Sequence variants of a minibinder against a DUF35 protein

The target is a DUF35 domain-containing protein from Bdellovibrionota.

Target sequence: MNKEIYERLENLAFKETIPFCYSCYKYAPTGRCKTCFSDDLMRHLEGVGVEFGTGWVIKALLEECLEQPDFEEIFEQSIDDCYGEEVRVGWLTLNPAQIIKNEDPISWEMAKSEYIDSLVEDGEIFEFSGNYYWVNEIEALLVESEAS

Starting binder sequence: SMKLKLRFVKRHHEQMADHMSDTLAEIKDKNQALYNELLALYNEVMGIIAQIQAVIDNDGLSEAQLKAKLKEFKAALMENIESFGDILERIHQ

All structures and outcomes described here are computed predictions, and none has been measured.

With F84S, in helix 3, the binder is predicted to grip the target about as well as before. Phe84 rests against target Tyr25, which the short serine hardly reaches. Binder Arg11 and His12 gain contacts with target Val48 and His44, respectively, perhaps offsetting the loss. The starting design remains the incumbent, the best design so far.

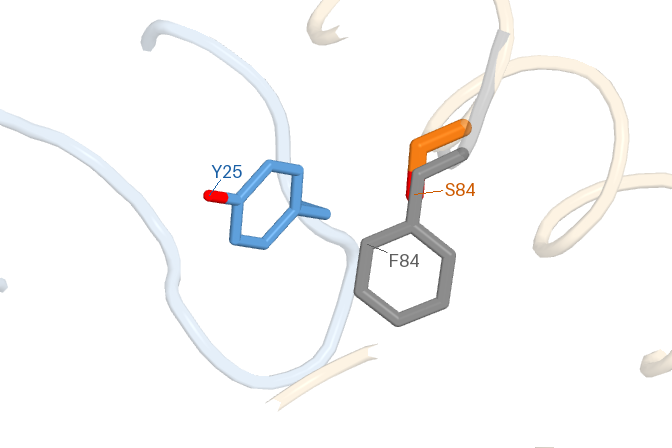
F84S beside target Tyr25, with the old side chain in gray, the new one in orange and the target in blue. Only one of the repeated predictions is pictured each time, with dashes for its possible hydrogen bonds; the text follows the consensus of the predictions, so the two can differ.

The predicted change in binding for M78Q, also in helix 3, is an increase. Methionine lies against target Tyr27. Glutamine, similar in length but polar at its tip, keeps that contact and adds a hydrogen bond to the tyrosine, a plausible source of the gain. Binder His12 also settles against target His44. This mutant becomes the incumbent.

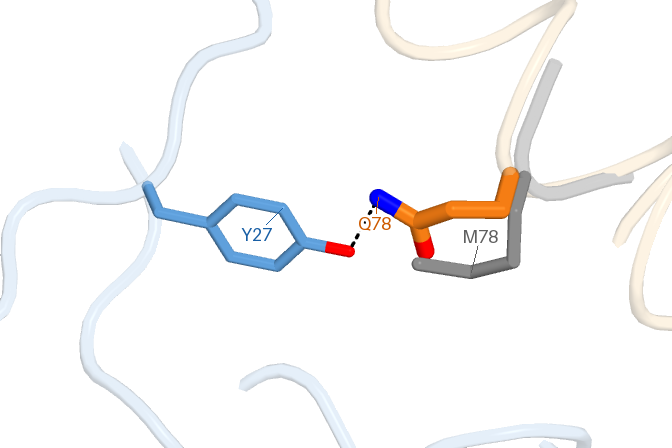
M78Q beside target Tyr27.

The computed verdict on Q78H is that binding improves. Histidine gives up the hydrogen bond and only grazes target Tyr27, so the local contacts do not explain the result. The benefit may arise in helix 1, where binder His12 gains hydrogen bonds to the backbone of target Gly47 and Val48. His78 is carried forward.

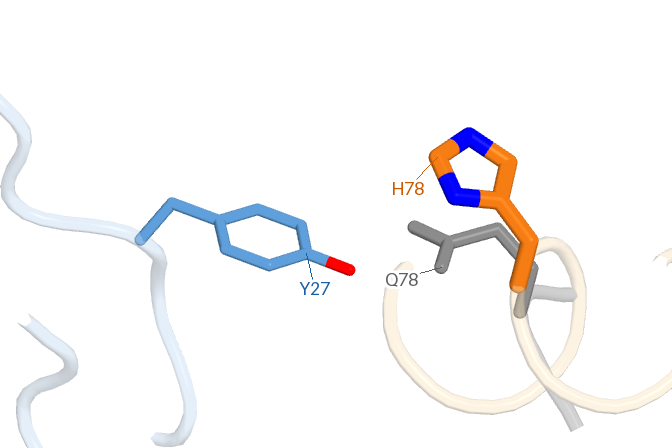
Q78H beside target Tyr27.

For F8L, in helix 1, the prediction is that binding deteriorates. The phenylalanine ring spans Val48 on a target strand and Ala60 on a target helix, whereas leucine reaches only Val48. Binder Lys5 gains a salt bridge to target Glu64, but this apparently cannot make up for poorer coverage of the nonpolar patch. The incumbent stands.

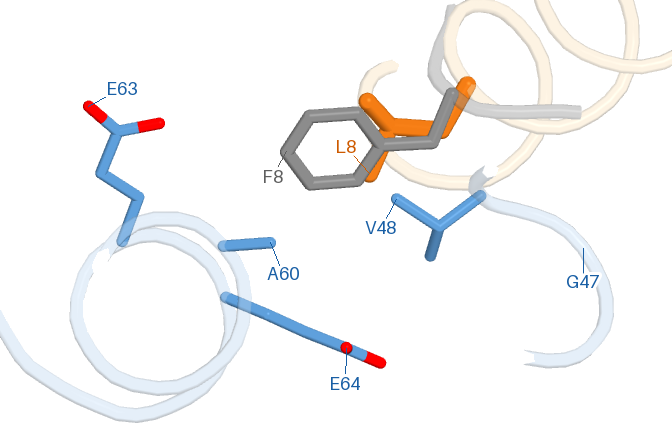
F8L among target Gly47, Val48, Ala60, Glu63 and Glu64.

K5R is expected to leave binding much as it is. Lys5, early in helix 1, leans on target Glu64, and arginine does the same while adding a salt bridge. The ion pair may earn little because both charges must shed water to form it. Lys5 is retained.

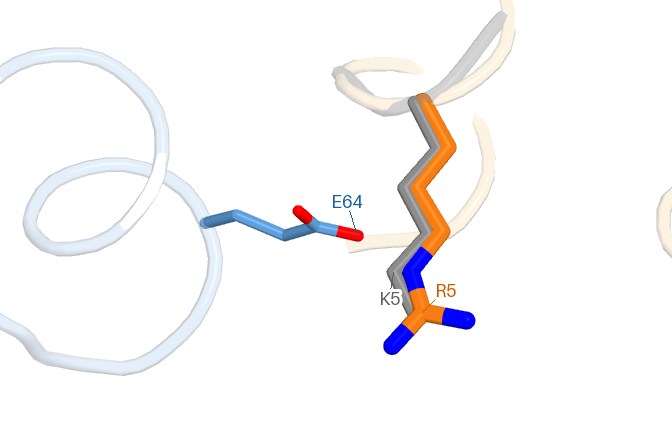
K5R beside target Glu64.

With R11Y, in helix 1, the modelled grip on the target is about the same. Arg11 donates a hydrogen bond to the backbone of target Val48, while tyrosine bonds to target Glu51 instead. Binder Ile81 also loses contact with target His44. The exchange appears roughly even, and the edit is not kept.

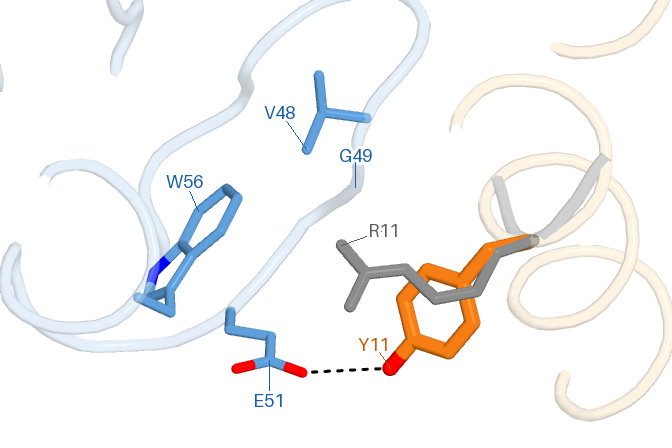
R11Y with target Val48, Gly49, Glu51 and Trp56.

For F8H, the computed change in binding is an increase. Like phenylalanine, histidine covers target Val48 and Ala60, but it also meets Glu64 and forms hydrogen bonds to Glu63 and Glu64 on the target helix. Taken with the leucine mutant, this suggests that a flat ring fits the nonpolar patch and that ring nitrogens suit its acidic rim. The new incumbent carries His8 and His78.

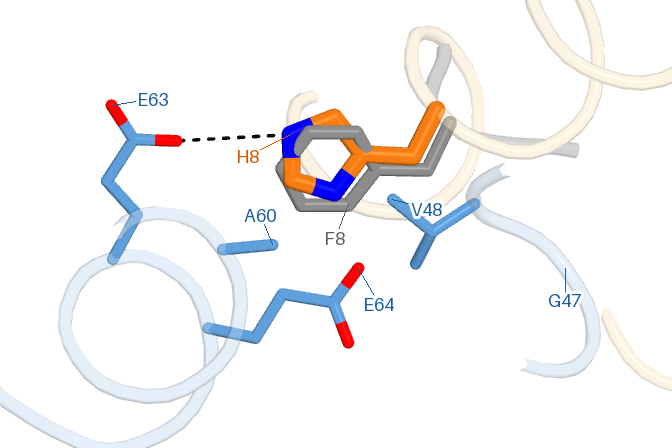
F8H among target Gly47, Val48, Ala60, Glu63 and Glu64.

The verdict on E89Q, late in helix 3, is that predicted binding is steady. Glu89 forms a salt bridge with target Lys26, which neutral glutamine only brushes. The bridge seems dispensable, possibly because binder Asp86 pairs with the same lysine. The incumbent is unchanged.

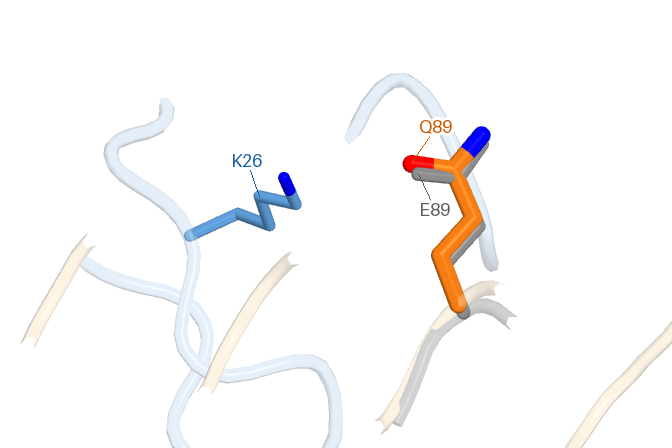
E89Q beside target Lys26.

The upshot of K67E is that modelled binding holds steady. At this position in helix 3, neither lysine nor glutamate makes lasting contact with the target, which probably explains why even a charge reversal is tolerated. Lys67 stays.

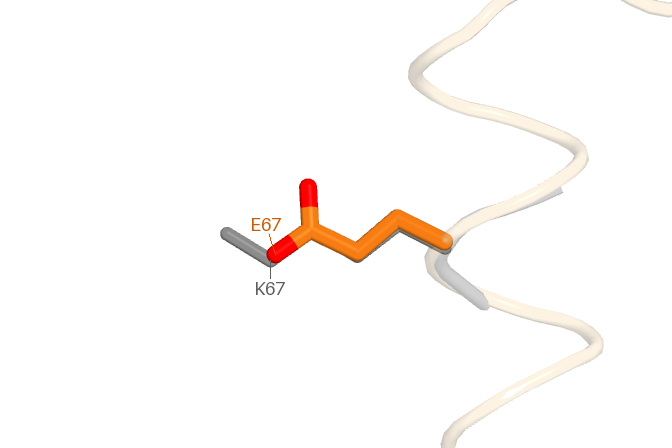
K67E, with no target residue near enough to be drawn.

R11P is expected to weaken binding greatly. The hydrogen bond from Arg11 to the backbone of target Val48 disappears, and binder His8 loses its hold on target Glu64. Proline lacks the amide hydrogen needed within a helix, so it probably distorts helix 1 and shifts the neighboring side chains. The mutant is set aside.

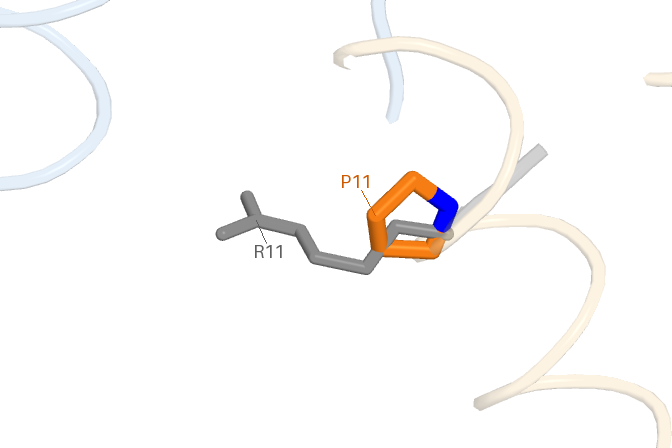
R11P, with the old binder laid onto the new pose and no target residue near enough to be drawn.

With R11L, the binder is predicted to hold the target about as well as the incumbent does. Leucine also forfeits the bond to target Val48 and makes no stable contact of its own, but it sits comfortably in a helix. The proline penalty therefore seems to come from the backbone rather than the missing arginine. The incumbent keeps Arg11.

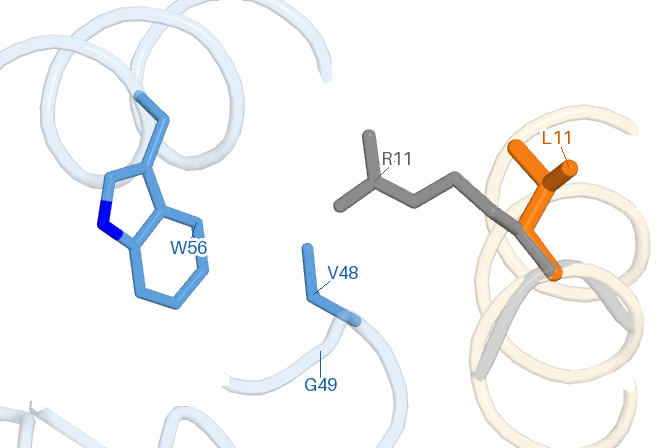
R11L with target Val48, Gly49 and Trp56.

The predicted change in binding for G85D, in helix 3, is a large decrease. Gly85 skims target Cys24, Tyr25 and Lys26, and aspartate presses against the latter two. Meanwhile binder Gln15 no longer lies against target Val50, binder Ile81 leaves target Phe20, and binder Asp86 loses its salt bridge to target Lys26. The added side chain probably wedges the surfaces apart, and the edit is dropped.

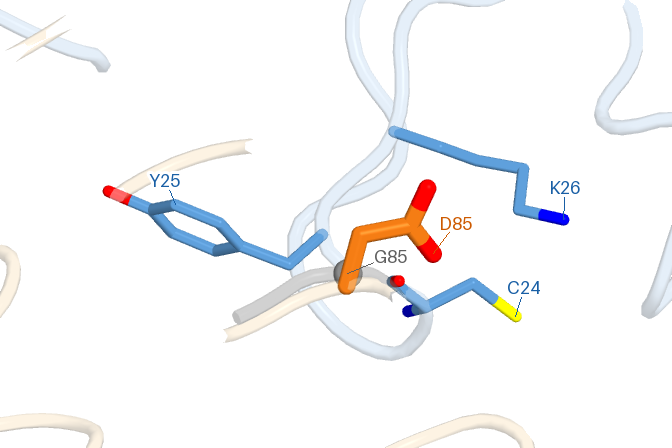
G85D beside target Cys24, Tyr25 and Lys26.

The computed verdict on G85E is that binding worsens. Unlike glycine, glutamate bears on target Tyr25 and Lys26, forming a salt bridge with the lysine, and binder Arg11 gains another with target Glu51. Yet binder Gln15, Ile81 and Asp86 lose the same contacts as in the aspartate mutant. The new ion pairs may soften the penalty without relieving the crowding. Gly85 stays.

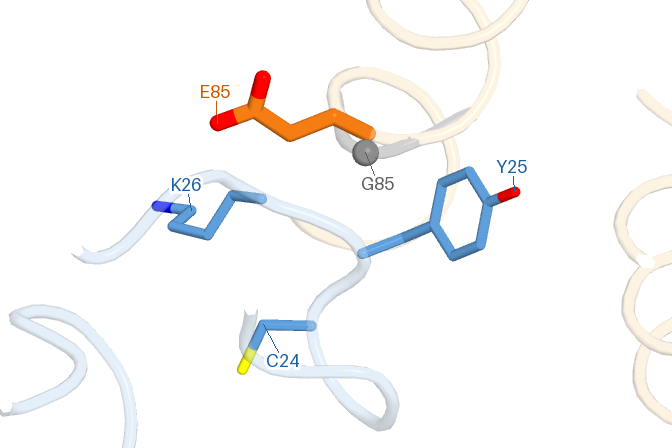
G85E beside target Cys24, Tyr25 and Lys26.

For H12E, in helix 1, the prediction is that binding holds steady. His12 nestles against target His44 and hydrogen-bonds to the backbone of target Gly47, Val48 and Gly49. Glutamate bonds to the same stretch and to His44, but packs less broadly. Binder Gln15 and Leu88 gain contacts with target Tyr22 and Cys24, respectively, while binder His8 loses its bond to target Glu63. These changes seem to cancel, and His12 is retained.

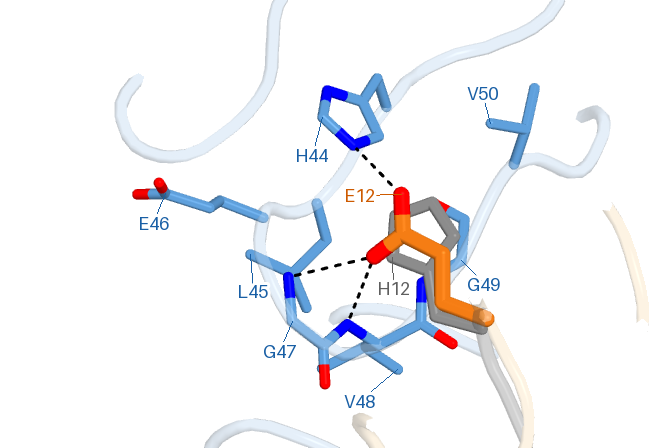
H12E along target residues His44 through Val50.

F84H is expected to leave binding essentially unchanged. Histidine takes over the contact of phenylalanine with target Tyr25. New hydrogen bonds from binder His19 to the backbone of target Tyr22, and from binder His78 to target Glu46, bring no evident benefit. As with serine, position 84 appears tolerant, and the incumbent stands.

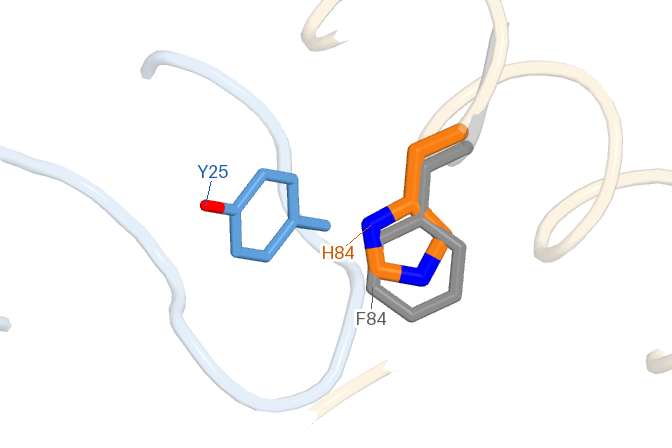
F84H beside target Tyr25.

The best design overall is the F8H/M78H mutant of the starting sequence. It is predicted to bind far better than the start, and its interface is modelled with confidence.

Final binder sequence: SMKLKLRHVKRHHEQMADHMSDTLAEIKDKNQALYNELLALYNEVMGIIAQIQAVIDNDGLSEAQLKAKLKEFKAALHENIESFGDILERIHQ

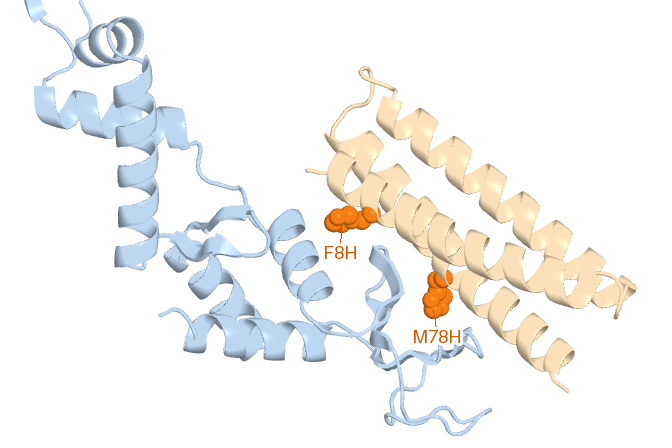
The final complex, with the target in pale blue, the binder in pale orange and the side chains changed by F8H/M78H as orange spheres.

The predictions favor a binder whose helix 1 follows the target from Gly47 to Val50, hydrogen-bonding to that backbone through the main chain of Val9 and through polar residues at positions 12 and 15. Histidine and glutamate serve about equally at 12. Position 8 does best with histidine, a polar ring that covers target Val48 and Ala60 while bonding to Glu63 and Glu64. Binder Met16, His19 and Ile81 cover the target's aromatic Phe20, Tyr22 and Tyr25, although no mutant tests those positions.

In helix 3, the predictions favor glycine at 85, where there seems to be little room, and histidine over glutamine over methionine at 78, perhaps for an indirect reason. Positions 5, 67, 84 and 89 tolerate the edits tried, as does 11 with tyrosine or leucine, and an extra salt bridge is no guarantee of a gain. The choices to avoid are leucine at 8, proline at 11 and an acidic side chain at 85.